Q: The target is an ABC transporter substrate-binding protein from Burkholderiales, and the binder is a 65-residue minibinder. What are the two starting sequences?

Target: MKHMLLMALASLSVAATPAMAEAYPDKQVRIIVGYPPGGASDIVARLVAKDLEEMNKQAFVVENKPGVGGMLSLSTVTRSPADGYVLGLGVSGTLVTGPHLQKNQLYAPKTDFAPVSMIAKVPMVLLAGPGLTQNSVKDLIAQAKAKPGDMTFASGAQAFELALQLLNHSADVQITSASYKGGAAASIDVIAGRVPIMIDSIGAQLSNIKDGKLRPLAVLDSERSPVLPEVPTMQEAGVTDYDAVGWIALLAPKGTPSDVVAKLNKQINQIVERPEFKDKLMSLGFQPEGSTPEGLQRTINVDYDKWGEVVRNSGMAAN

Starting binder: MNYDDDFFDKLLEGFPEEVKEVYKEVLRDMRDKGDPNFKAKVSYHKDGHLIDFEELGVPSYLPRR

Predicted structure:
């Protein structure tokens, strides 16, 4: 009699689990964003939230929690209930680069989340001005090796600096950076021929590329850009394993049920394939791209280790 | 204060036109839903912030374009 009663209770517990994903979401969902209202990642979060609301008939509400380079937002996500009602917008800067620049760890990027999906990439491009006579990455590397420390790079942002330092590491060259306040300021000197090369997002420099003011030598993604189909990747140009791309992703707290994650993953992958969503993100300079949860976990793991090594080898490490 | 398209056009002066239209869509949606961050977003744009792609989650003090 006692054993039959215990077996009945166990069966009831198992039967309750499958209904959670079919009812999810049955109330509003919060998306925590680590940047002020109006920044590029905030806009992406709000466009995604609008489409998710339409698909689920529940509000997806963006909450801005800036601080510590956006990392306070993800720290909040890690402490939230693992039930799918608090989500975080993660970016490469808060998951795979910025943590190496902080003295105190706020979370463990490789283990403290349930990855949901990538949403978009920020594709980058290596650009030459008239100060560079070479027309290929191979010839650029040969010149940099012939005169270590002589070639300069116009560095408009930390992400572009890290992409340069990855090139220095991967190709065993010593290209020296000159700091600028943004890609626009850097491009003035490169177009004028005062500094031979820069890195920037494709979107920010597309008009200068099309006008012939800047020559694209390689894209920094592992795949070619559809808006620059004739421009090789760094890997095609002989820099093996080179991949330096920004990205934006949706995250849940560690332990979020796999069926909740799978539902959100499917919805994000449907959203990123919508023509209207693609047009909006591309106008902002993003390349919409989904993933599996496992694919995003691999991206986090690989990029976290890669950027950790770059930071340690470049002297950019935190004090 | 009347937060119509004329207001948003002045607020986003200097934005590329295709970017401006996406930002206006977001602003209209926040206004229409009574989003508590709407006035903070308007204030962010009043400070003259343009596109800041360089702030993709990396701490830096990059100038506005």
């Amino acid at each position: 009699m006692k054993h039959m009663l215990l077996m009945a209770l166990a069966s009831l517990s198992v039967a309750a689990t499958p209904a959670m994903a079919e009812a999810y979401p049955d109330k509003q969902v919060r998306i925590i964003v680590g940047y002020p209202p109006g920044g590029a990642s905030d806009i992406v979060a709000r466009l995604v939230a609008k489409d998710l609301e339409e698909m689920n008939k529940q509000a997806f509400v963006v909450e801005n929690k800036p601080g510590v380079g956006g990392m306070l937002s993800l720290s909040t996500v890690t402490r939230s209930p693992a039930d799918g009602y608090v989500l975080g917008l993660g970016v490469s800067g808060t998951l795979v680069t910025g943590p190496h620049l902080q003295k105190n760890q706020l979370y463990a990027p490789k283990t403290d989340f349930a990855p949901v999906s990538m949403i978009a990439k920020v594709p980058m491009v290596l650009l030459a001005g008239p100060g560079l006579t070479q027309n290929s990455v191979k010839d650029l590397i040969a010149q940099a090796k012939a005169k270590p420390g002589d070639m300069t790079f116009a560095s408009g942002a930390q992400a572009f600096e890290l992409a340069l330092q990855l090139l220095n590491h991967s190709a065993d060259v010593q290209i020296t950076s000159a700091s600028y306040k943004g890609g626009a300021a850097a491009s003035i000197d490169v177009i004028a021929g005062r500094v031979p090369i820069m890195i920037d997002s494709i979107g920010a420099q597309l008009s200068n590329i099309k006008d012939g003011k800047l020559r694209p030598l390689a894209v920094l993604d592992s795949e070619r850009s559809p808006v620059l189909p004739e421009v090789p990747t760094m890997q095609e140009a002989g820099v093996t394993d080179y991949d330096a791309v920004g990205w934006i992703a949706l995250l849940a707290p560690k332990g979020t049920p796999s069926d909740v994650v799978a539902k959100l993953n499917k919805q994000i992958n449907q959203i990123v394939e919508r023509p209207e969503f693609k047009d909006k993100l591309m106008s902002l300079g993003f390349q919409p791209e989904g993933s599996t949860p496992e694919g995003l976990q691999r991206t986090i793991n690989v990029d976290y280790d890669k950027w950790g090594e770059v930071v340690r080898n470049s002297g950019m490490a935190a004090n | 204060m009347n937060y119509d398209d004329d207001f948003f056009d002045k607020l986003l002066e200097g934005f590329p036109e295709e970017v401006k239209e996406v930002y206006k869509e977001v602003l209209r949606d926040m206004r229409d839903k009574g989003d508590p961050n709407f006035k903070a977003k308007v204030s962010y744009h009043k400070d003259g912030h343009l596109i800041d792609f360089e702030e993709l989650g990396v701490p830096s003090y990059l100038p506005r374009r």

A: Those are the two chains. Every effect on binding described here is computed, a judgment drawn from how a structure prediction model rates the modelled interface, and none of it is measured.

Q: The first round changes two residues on the binder's helix 2, E18→D and V26→G, and one in a later loop, E54→R. What happens?

A: Predicted affinity decreases sharply, so the start remains the best design so far. There, E18 packs on the target's S283, V26 on I43, R46 and L47, and E54 on A157. With all three mutations the model settles on no reliable placement, so the new contacts can't be read. Glycine has no side chain to fill V26's place, which may contribute, but the three changes aren't separated.

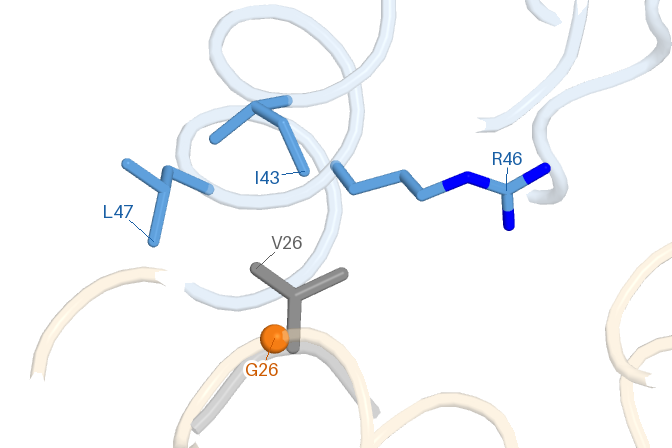
Close-up of V26→G, with the old side chain in gray, the new one in orange, and the target's I43, R46 and L47 in blue. In every panel, a dashed line is a polar contact in that particular model; a bond that most other predictions lack is treated as absent in the text.

Q: Next come K33→R, at the end of helix 2, and V58→L, in the long C-terminal loop. Does either matter?

A: Together they are computed to be favorable, and both are carried forward. R33 keeps the salt bridge that K33 makes with the target's E53. V58 has no lasting contact, whereas L58 packs on V122, A159 and F160. The larger nonpolar side chain probably helps by reaching that surface, though the whole binder also shifts slightly and the pair is untested singly.

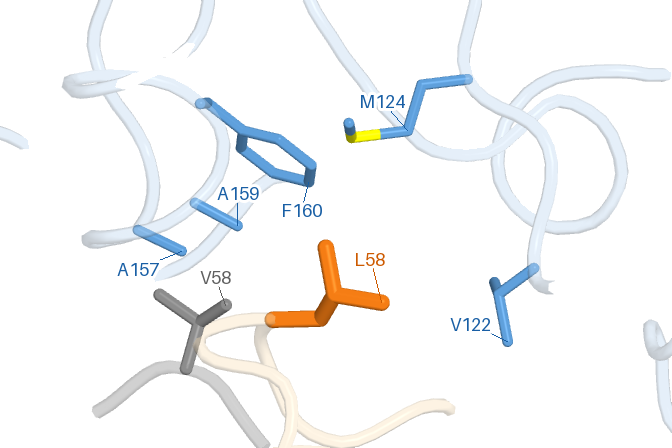
Close-up of V58→L, with the target's V122, M124, A157, A159 and F160.

Q: With R33 and L58 in place, the next round makes E25→R on helix 2, Y44→H on helix 3 and L56→A in the loop. How does it fare?

A: It is strongly disfavored by the calculation, and none of the three is kept. E25 forms a salt bridge with the target's K280, despite having the like-charged E276 nearby; Y44 packs on G38 and L56 on V91. The variant has no dependable pose to compare. Arginine would put a positive charge near K280, a plausible part of the loss, but the blame can't be divided.

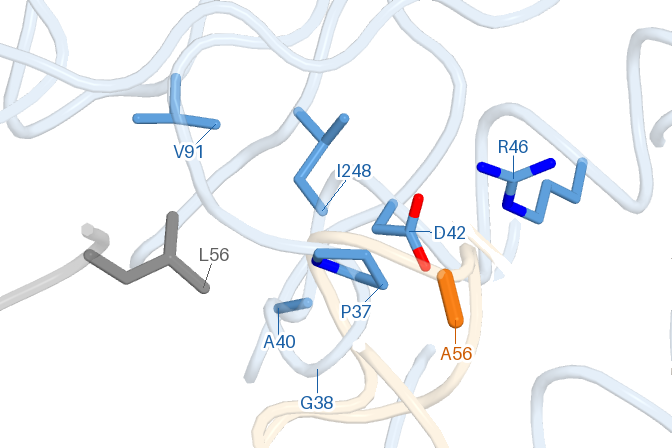
Close-up of L56→A, with the target's P37, G38, A40, D42, R46, V91 and I248.

Q: What about V26→R on helix 2, D35→E in the loop after it, and E55→D in the C-terminal loop?

A: The variant is expected to be a much weaker binder, so the best design so far stands. V26 loses I43, R46 and L47, and R26 packs on G38 instead. D35's salt bridge with the target's R46 disappears in E35. E55 packs on Y35, S41 and V91 and hydrogen-bonds to S41 and to the backbone of A40 and S41; D55 only packs on G39. The binder sits differently overall, and a charged side chain is likely a poor substitute for V26 in its nonpolar contacts.

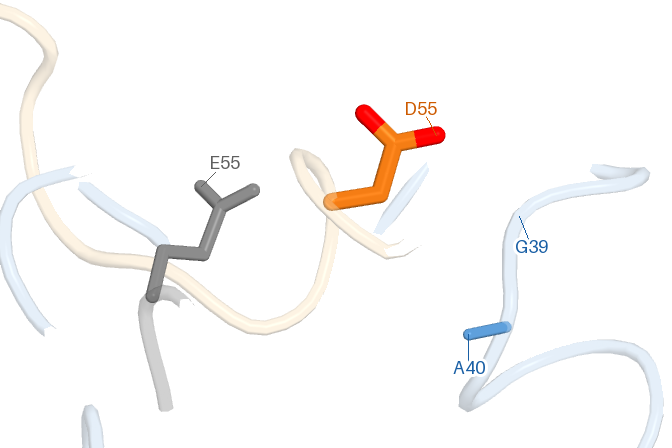
Close-up of E55→D, with the target's G39 and A40.

Q: Two loop mutations follow: L50→W and Y61→K. Is a bigger aromatic at 50 useful, and can 61 be charged?

A: Predicted affinity decreases, and neither mutation is kept. W50 grazes the target's G38 no more firmly than L50 does. Y61 packs on A204, while K61 has no lasting contact. The shifted pose also loses backbone hydrogen bonds from D52 to G38 and from G57 to A159. Losing Y61's aromatic packing may matter, but the pair leaves that open.

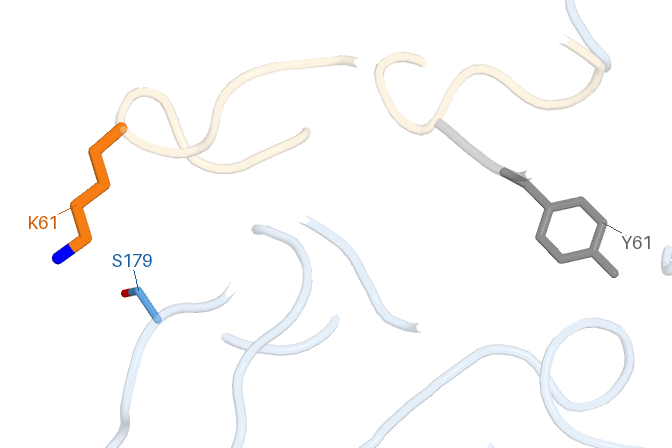
Close-up of Y61→K, with the target's S179.

Q: Now K41→F on helix 3 and L56→D in the loop: one charge removed, another added. What does the model make of the exchange?

A: This pair is favored by the calculation, and F41 and D56 both join the best design so far. K41 hydrogen-bonds to the backbone of the target's P37, packs on P37 and pairs with D42. F41 gives up the polar contacts and packs on P37, G38 and I43. L56 packs on V91; D56 packs on G93. Broader nonpolar packing by F41 is a reasonable explanation, but D56's share is unknown, and the pose moves too.

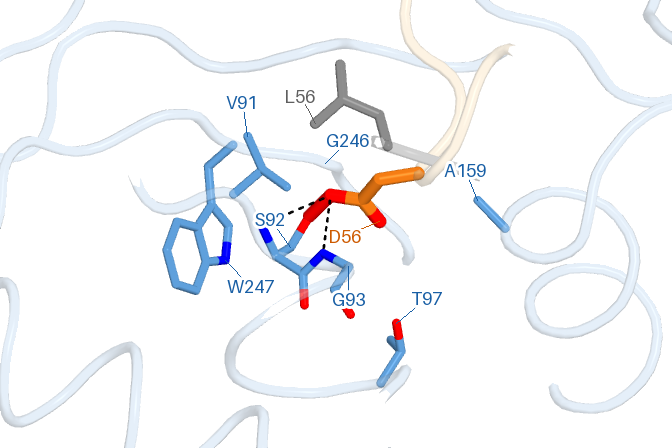
Close-up of L56→D, with the target's V91, S92, G93, T97, A159, G246 and W247.

Q: With those in place, L50→Y and D52→S are tried in the same loop. Do they register?

A: Predicted affinity is essentially unchanged, so the best design so far is kept as it is. Neither position has a lasting contact with the target before or after, which fits the flat result.

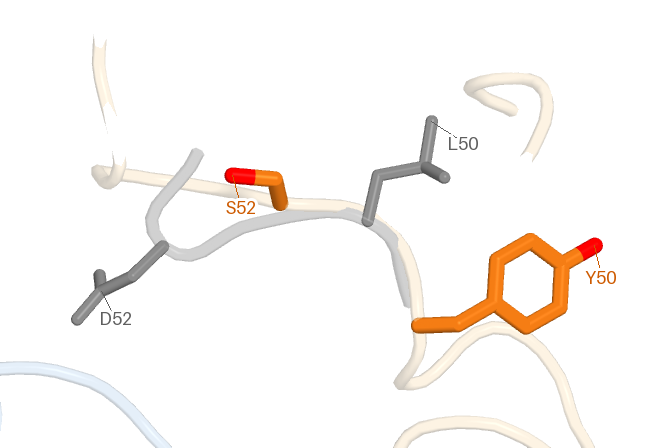
Close-up of L50→Y and D52→S, with no target residue close enough to be drawn.

Q: E18→T on helix 2 and Y44→W on helix 3 come next. Both residues touch the target, so is there an effect?

A: The calculation sees no real difference, and neither mutation is adopted. E18 packs on the target's S283, which T18 only brushes. Y44 packs on P36 and G38, but W44 makes no lasting contact, and H45 loses its hydrogen bond to the backbone of G38. The contacts alone would suggest a loss, so they don't explain the result.

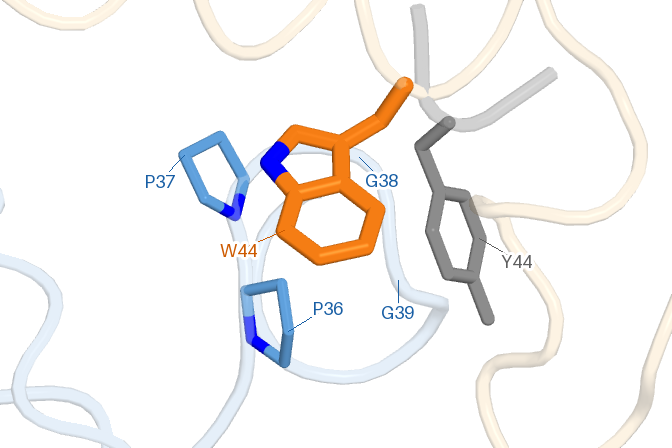
Close-up of Y44→W, with the target's P36, P37, G38 and G39.

Q: The next round trims three nonpolar residues: F15→L, F53→A and L58→I, all in loops. Is the bulk needed?

A: The variant is expected to bind about as well as before, and the best design so far doesn't change. F15 and F53 have no lasting contacts in either version. L58 packs on the target's S41, V122 and I248; I58 packs on V122 and F286. Isoleucine is a similar-sized nonpolar residue, which probably explains why the exchange costs little.

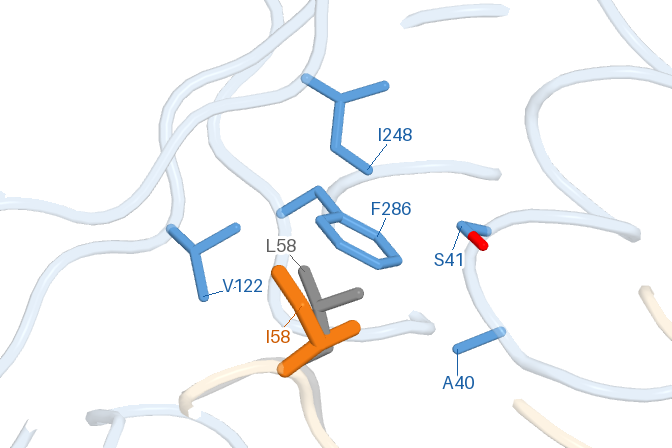
Close-up of L58→I, with the target's A40, S41, V122, I248 and F286.

Q: What follows from V19→Q on helix 2, D35→W in the loop after it, and N37→L at helix 3?

A: This combination is computed to be highly unfavorable and is dropped. V19 only skims the target's S283 and L284, D35 makes a salt bridge with R46, and N37 packs on P37. The variant's placement is too uncertain to read. Tryptophan can't replace D35's charge, a likely contributor, although three changes at once prevent a firm assignment.

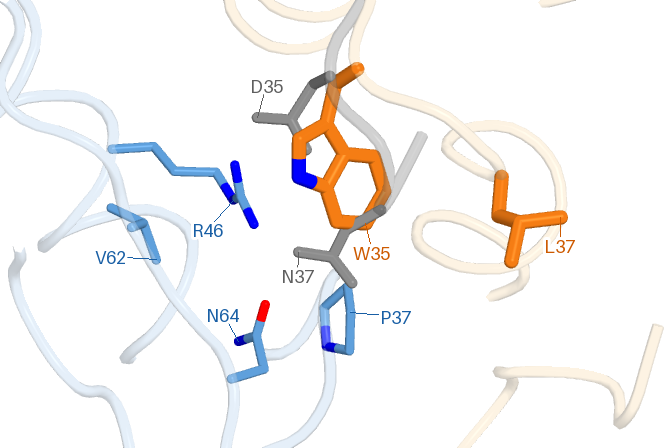
Close-up of D35→W and N37→L, with the target's P37, R46, V62 and N64.

Q: V26 comes up again, this time as V26→E, together with E55→N in the loop. Does a negative charge do better there?

A: No, predicted affinity falls steeply, and both mutations are left out. V26 packs on the target's I43, R46 and L47, and E55 on Y35, but the variant yields no trustworthy pose. E26 would bring a charge to a site where V26 packs on nonpolar I43 and L47, a plausible problem even with R46 nearby. What E55→N adds is unclear.

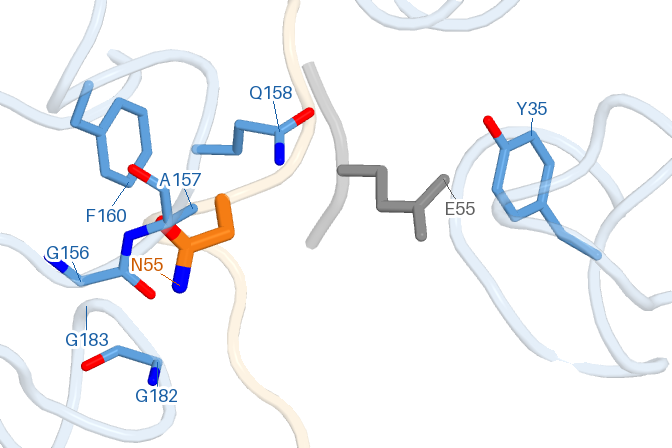
Close-up of E55→N, with the target's Y35, G156, A157, Q158, F160, G182 and G183.

Q: Three loop mutations are next: L50→I, L58→Q and P59→E. Can the loop take polar residues at 58 and 59?

A: The prediction barely moves, and the best design so far remains. L58 leaves the target's S41, V122 and I248, and Q58 packs on Y35. P59 gives up V122 and F286, while E59 hydrogen-bonds to the backbone of A40. The binder shifts, bringing Y61 onto V122 and L62 onto A40 and L284. These new contacts may offset the lost ones.

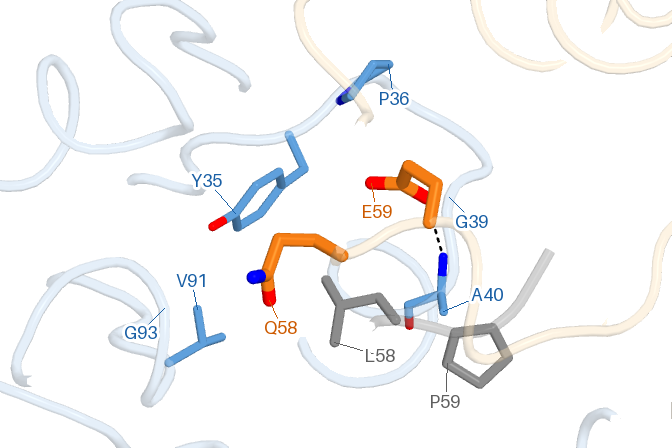
Close-up of L58→Q and P59→E, with the target's Y35, P36, G39, A40, V91 and G93.

Q: How about V22→K on helix 2 with P59→I in the loop?

A: It is predicted to be a far weaker binder, and neither mutation is carried forward. V22 packs on the target's L47, K280 and L284; P59 packs on V122 and F286. No clear pose emerges for the variant. Lysine at 22 would set a positive charge near K280, a likely source of trouble, but P59→I may also contribute.

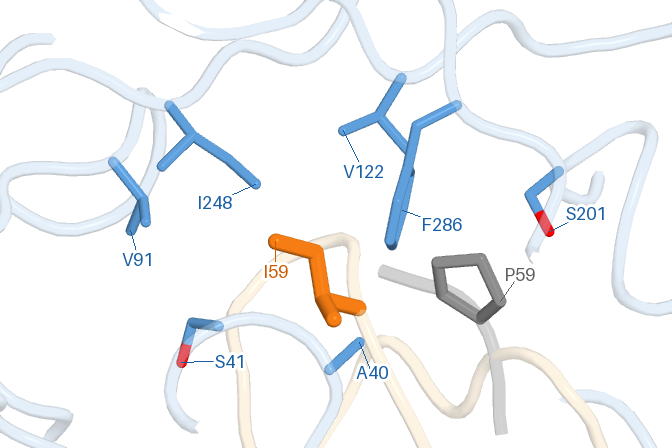
Close-up of P59→I, with the target's A40, S41, V91, V122, S201, I248 and F286.

Q: Then V26→S on helix 2, with E55→Q and L58→I in the loop. Is a small polar residue at 26 acceptable?

A: The calculation disfavors this set by a wide margin, so nothing changes in the best design so far. S26 only grazes I43, R46 and L47, where V26 packs properly. Q55 still packs on Y35 and gains a hydrogen bond to S41, while I58 packs on I248 and F286. Serine is smaller and more polar than valine, so the weakened packing at 26 is the likeliest reason.

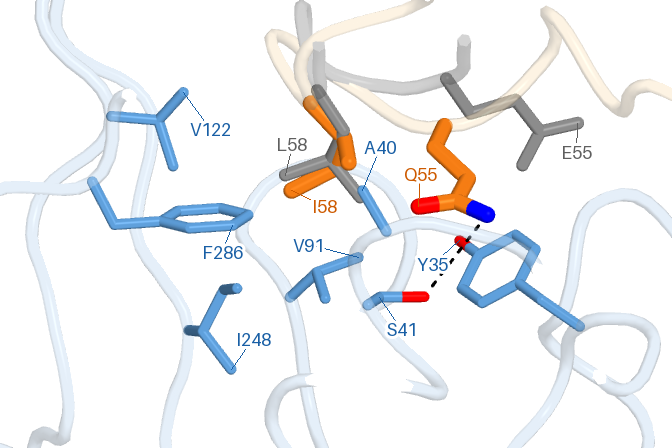
Close-up of E55→Q and L58→I, with the target's Y35, A40, S41, V91, V122, I248 and F286.

Q: N37→R on helix 3 and D56→S in the loop are paired next. What do they do?

A: Predicted affinity decreases, and both are rejected. R37 still packs on the target's P37 and hydrogen-bonds to the backbone of V62, but it lies close to the like-charged R46. D56 packs on G93; S56 instead packs on Y35 and makes a hydrogen bond to it through its own backbone. Repulsion between R37 and R46 may be part of the cost, though the pose shifts as well.

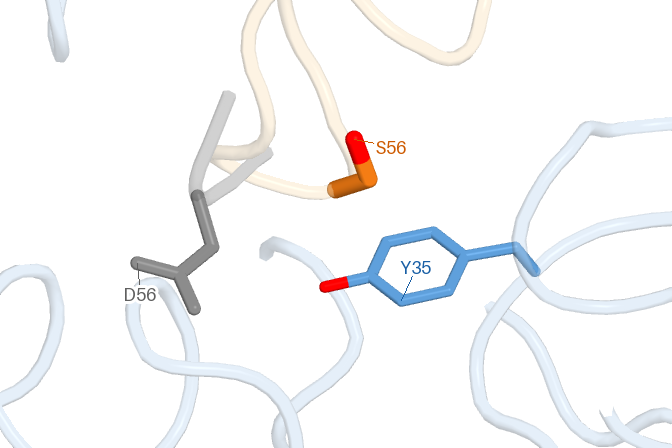
Close-up of D56→S, with the target's Y35.

Q: V22→R on helix 2, Y44→E on helix 3 and E55→Q in the loop come together. Does arginine fare any differently from lysine at 22?

A: This round too is computed to be very unfavorable, and none of it is kept. V22 packs on L47, K280 and L284, Y44 on P36 and G38, and E55 on Y35, but the variant's pose is unreliable. As with lysine, a positive charge near the target's K280 is a probable cause, not an isolated one.

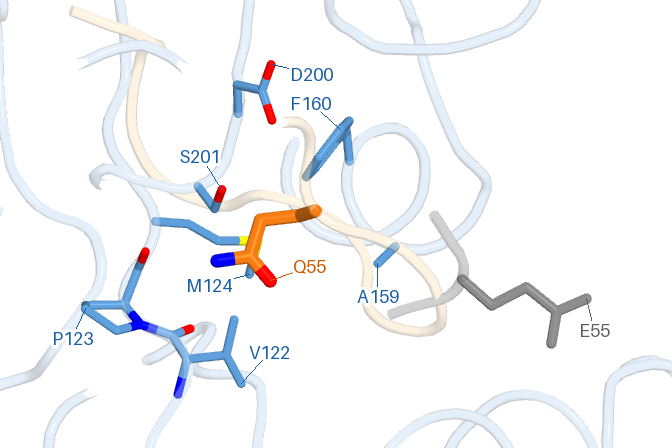
Close-up of E55→Q, with the target's V122, P123, M124, A159, F160, D200 and S201.

Q: And E18→N on helix 2, N37→E on helix 3 and G48→P in the loop?

A: Predicted affinity increases, and all three mutations are carried forward. N18 still packs on the target's S283 and E37 on P37, while position 48 has no lasting contact either way. F53 gains packing on G38, as Y44 loses it and H45 loses its hydrogen bond to that residue's backbone. The contacts don't clearly explain the gain; a negative charge at 37 may suit the region near R46.

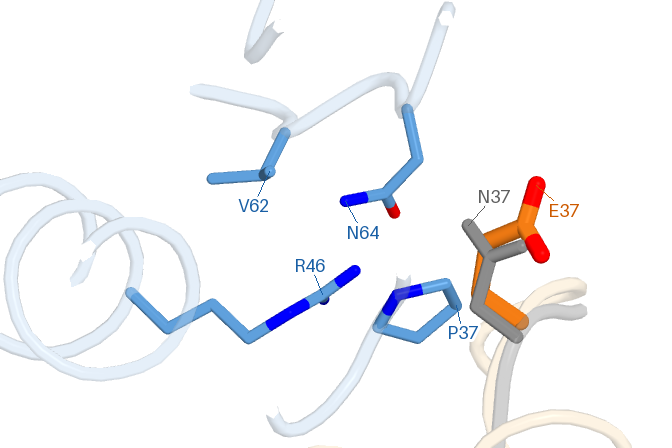
Close-up of N37→E, with the target's P37, R46, V62 and N64.

Q: Which design ends up best, and what does it contain?

A: It is the one from that last round, with E18→N, K33→R, N37→E, K41→F, G48→P, L56→D and V58→L relative to the start. It is predicted to bind far better than the start.

Final binder: MNYDDDFFDKLLEGFPENVKEVYKEVLRDMRDRGDPEFKAFVSYHKDPHLIDFEEDGLPSYLPRR

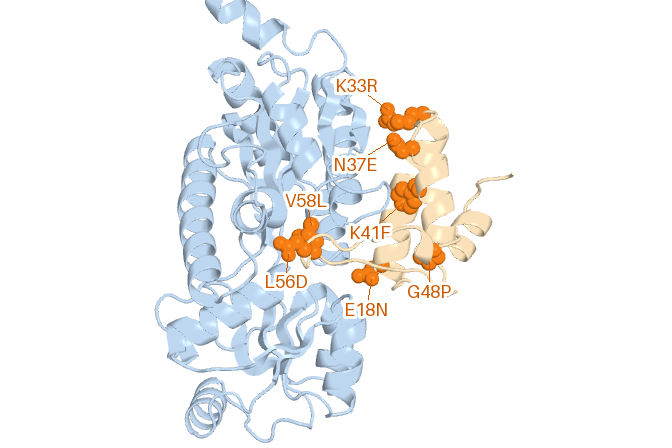
The whole final complex, with the target in pale blue, the binder in pale orange, and the side chains that differ from the start as orange spheres.

Q: So what does this target want from a binder?

A: The predictions favor a nonpolar strip on helix 2. V26 packs on the target's I43, R46 and L47, and every round replacing it with G, R, E or S does far worse, always alongside other mutations. V22 packs on L47, K280 and L284, and both rounds giving it a positive charge fail badly.

Around that strip, the favored charges are opposite to the target's: E25 with K280, D29 with K50, R33 with E53 and D35 with R46. Rounds that alter E25 or D35 do much worse, but never as single changes. On helix 3, F41 packs on P37, G38 and I43, and position 37 appears to prefer E to R, again only in combinations.

In the loop, L58 packs on V122 and I248, but I or Q there can be tolerated. D56 hydrogen-bonds to T97 and to the backbone of A159 in the final model, and both its arrival and its replacement by S fit a useful role without proving one. E55 has many contacts, yet each round that changes it also changes V26 or V22, so its own importance is unsettled. Y61 is best left aromatic, since the one round with K is worse.

The main things to avoid are polar, charged or missing side chains at 26, positive charge at 22, and positive charge near R46. Position 50 offers little: Y and I leave the prediction flat in their rounds, and W comes with a loss.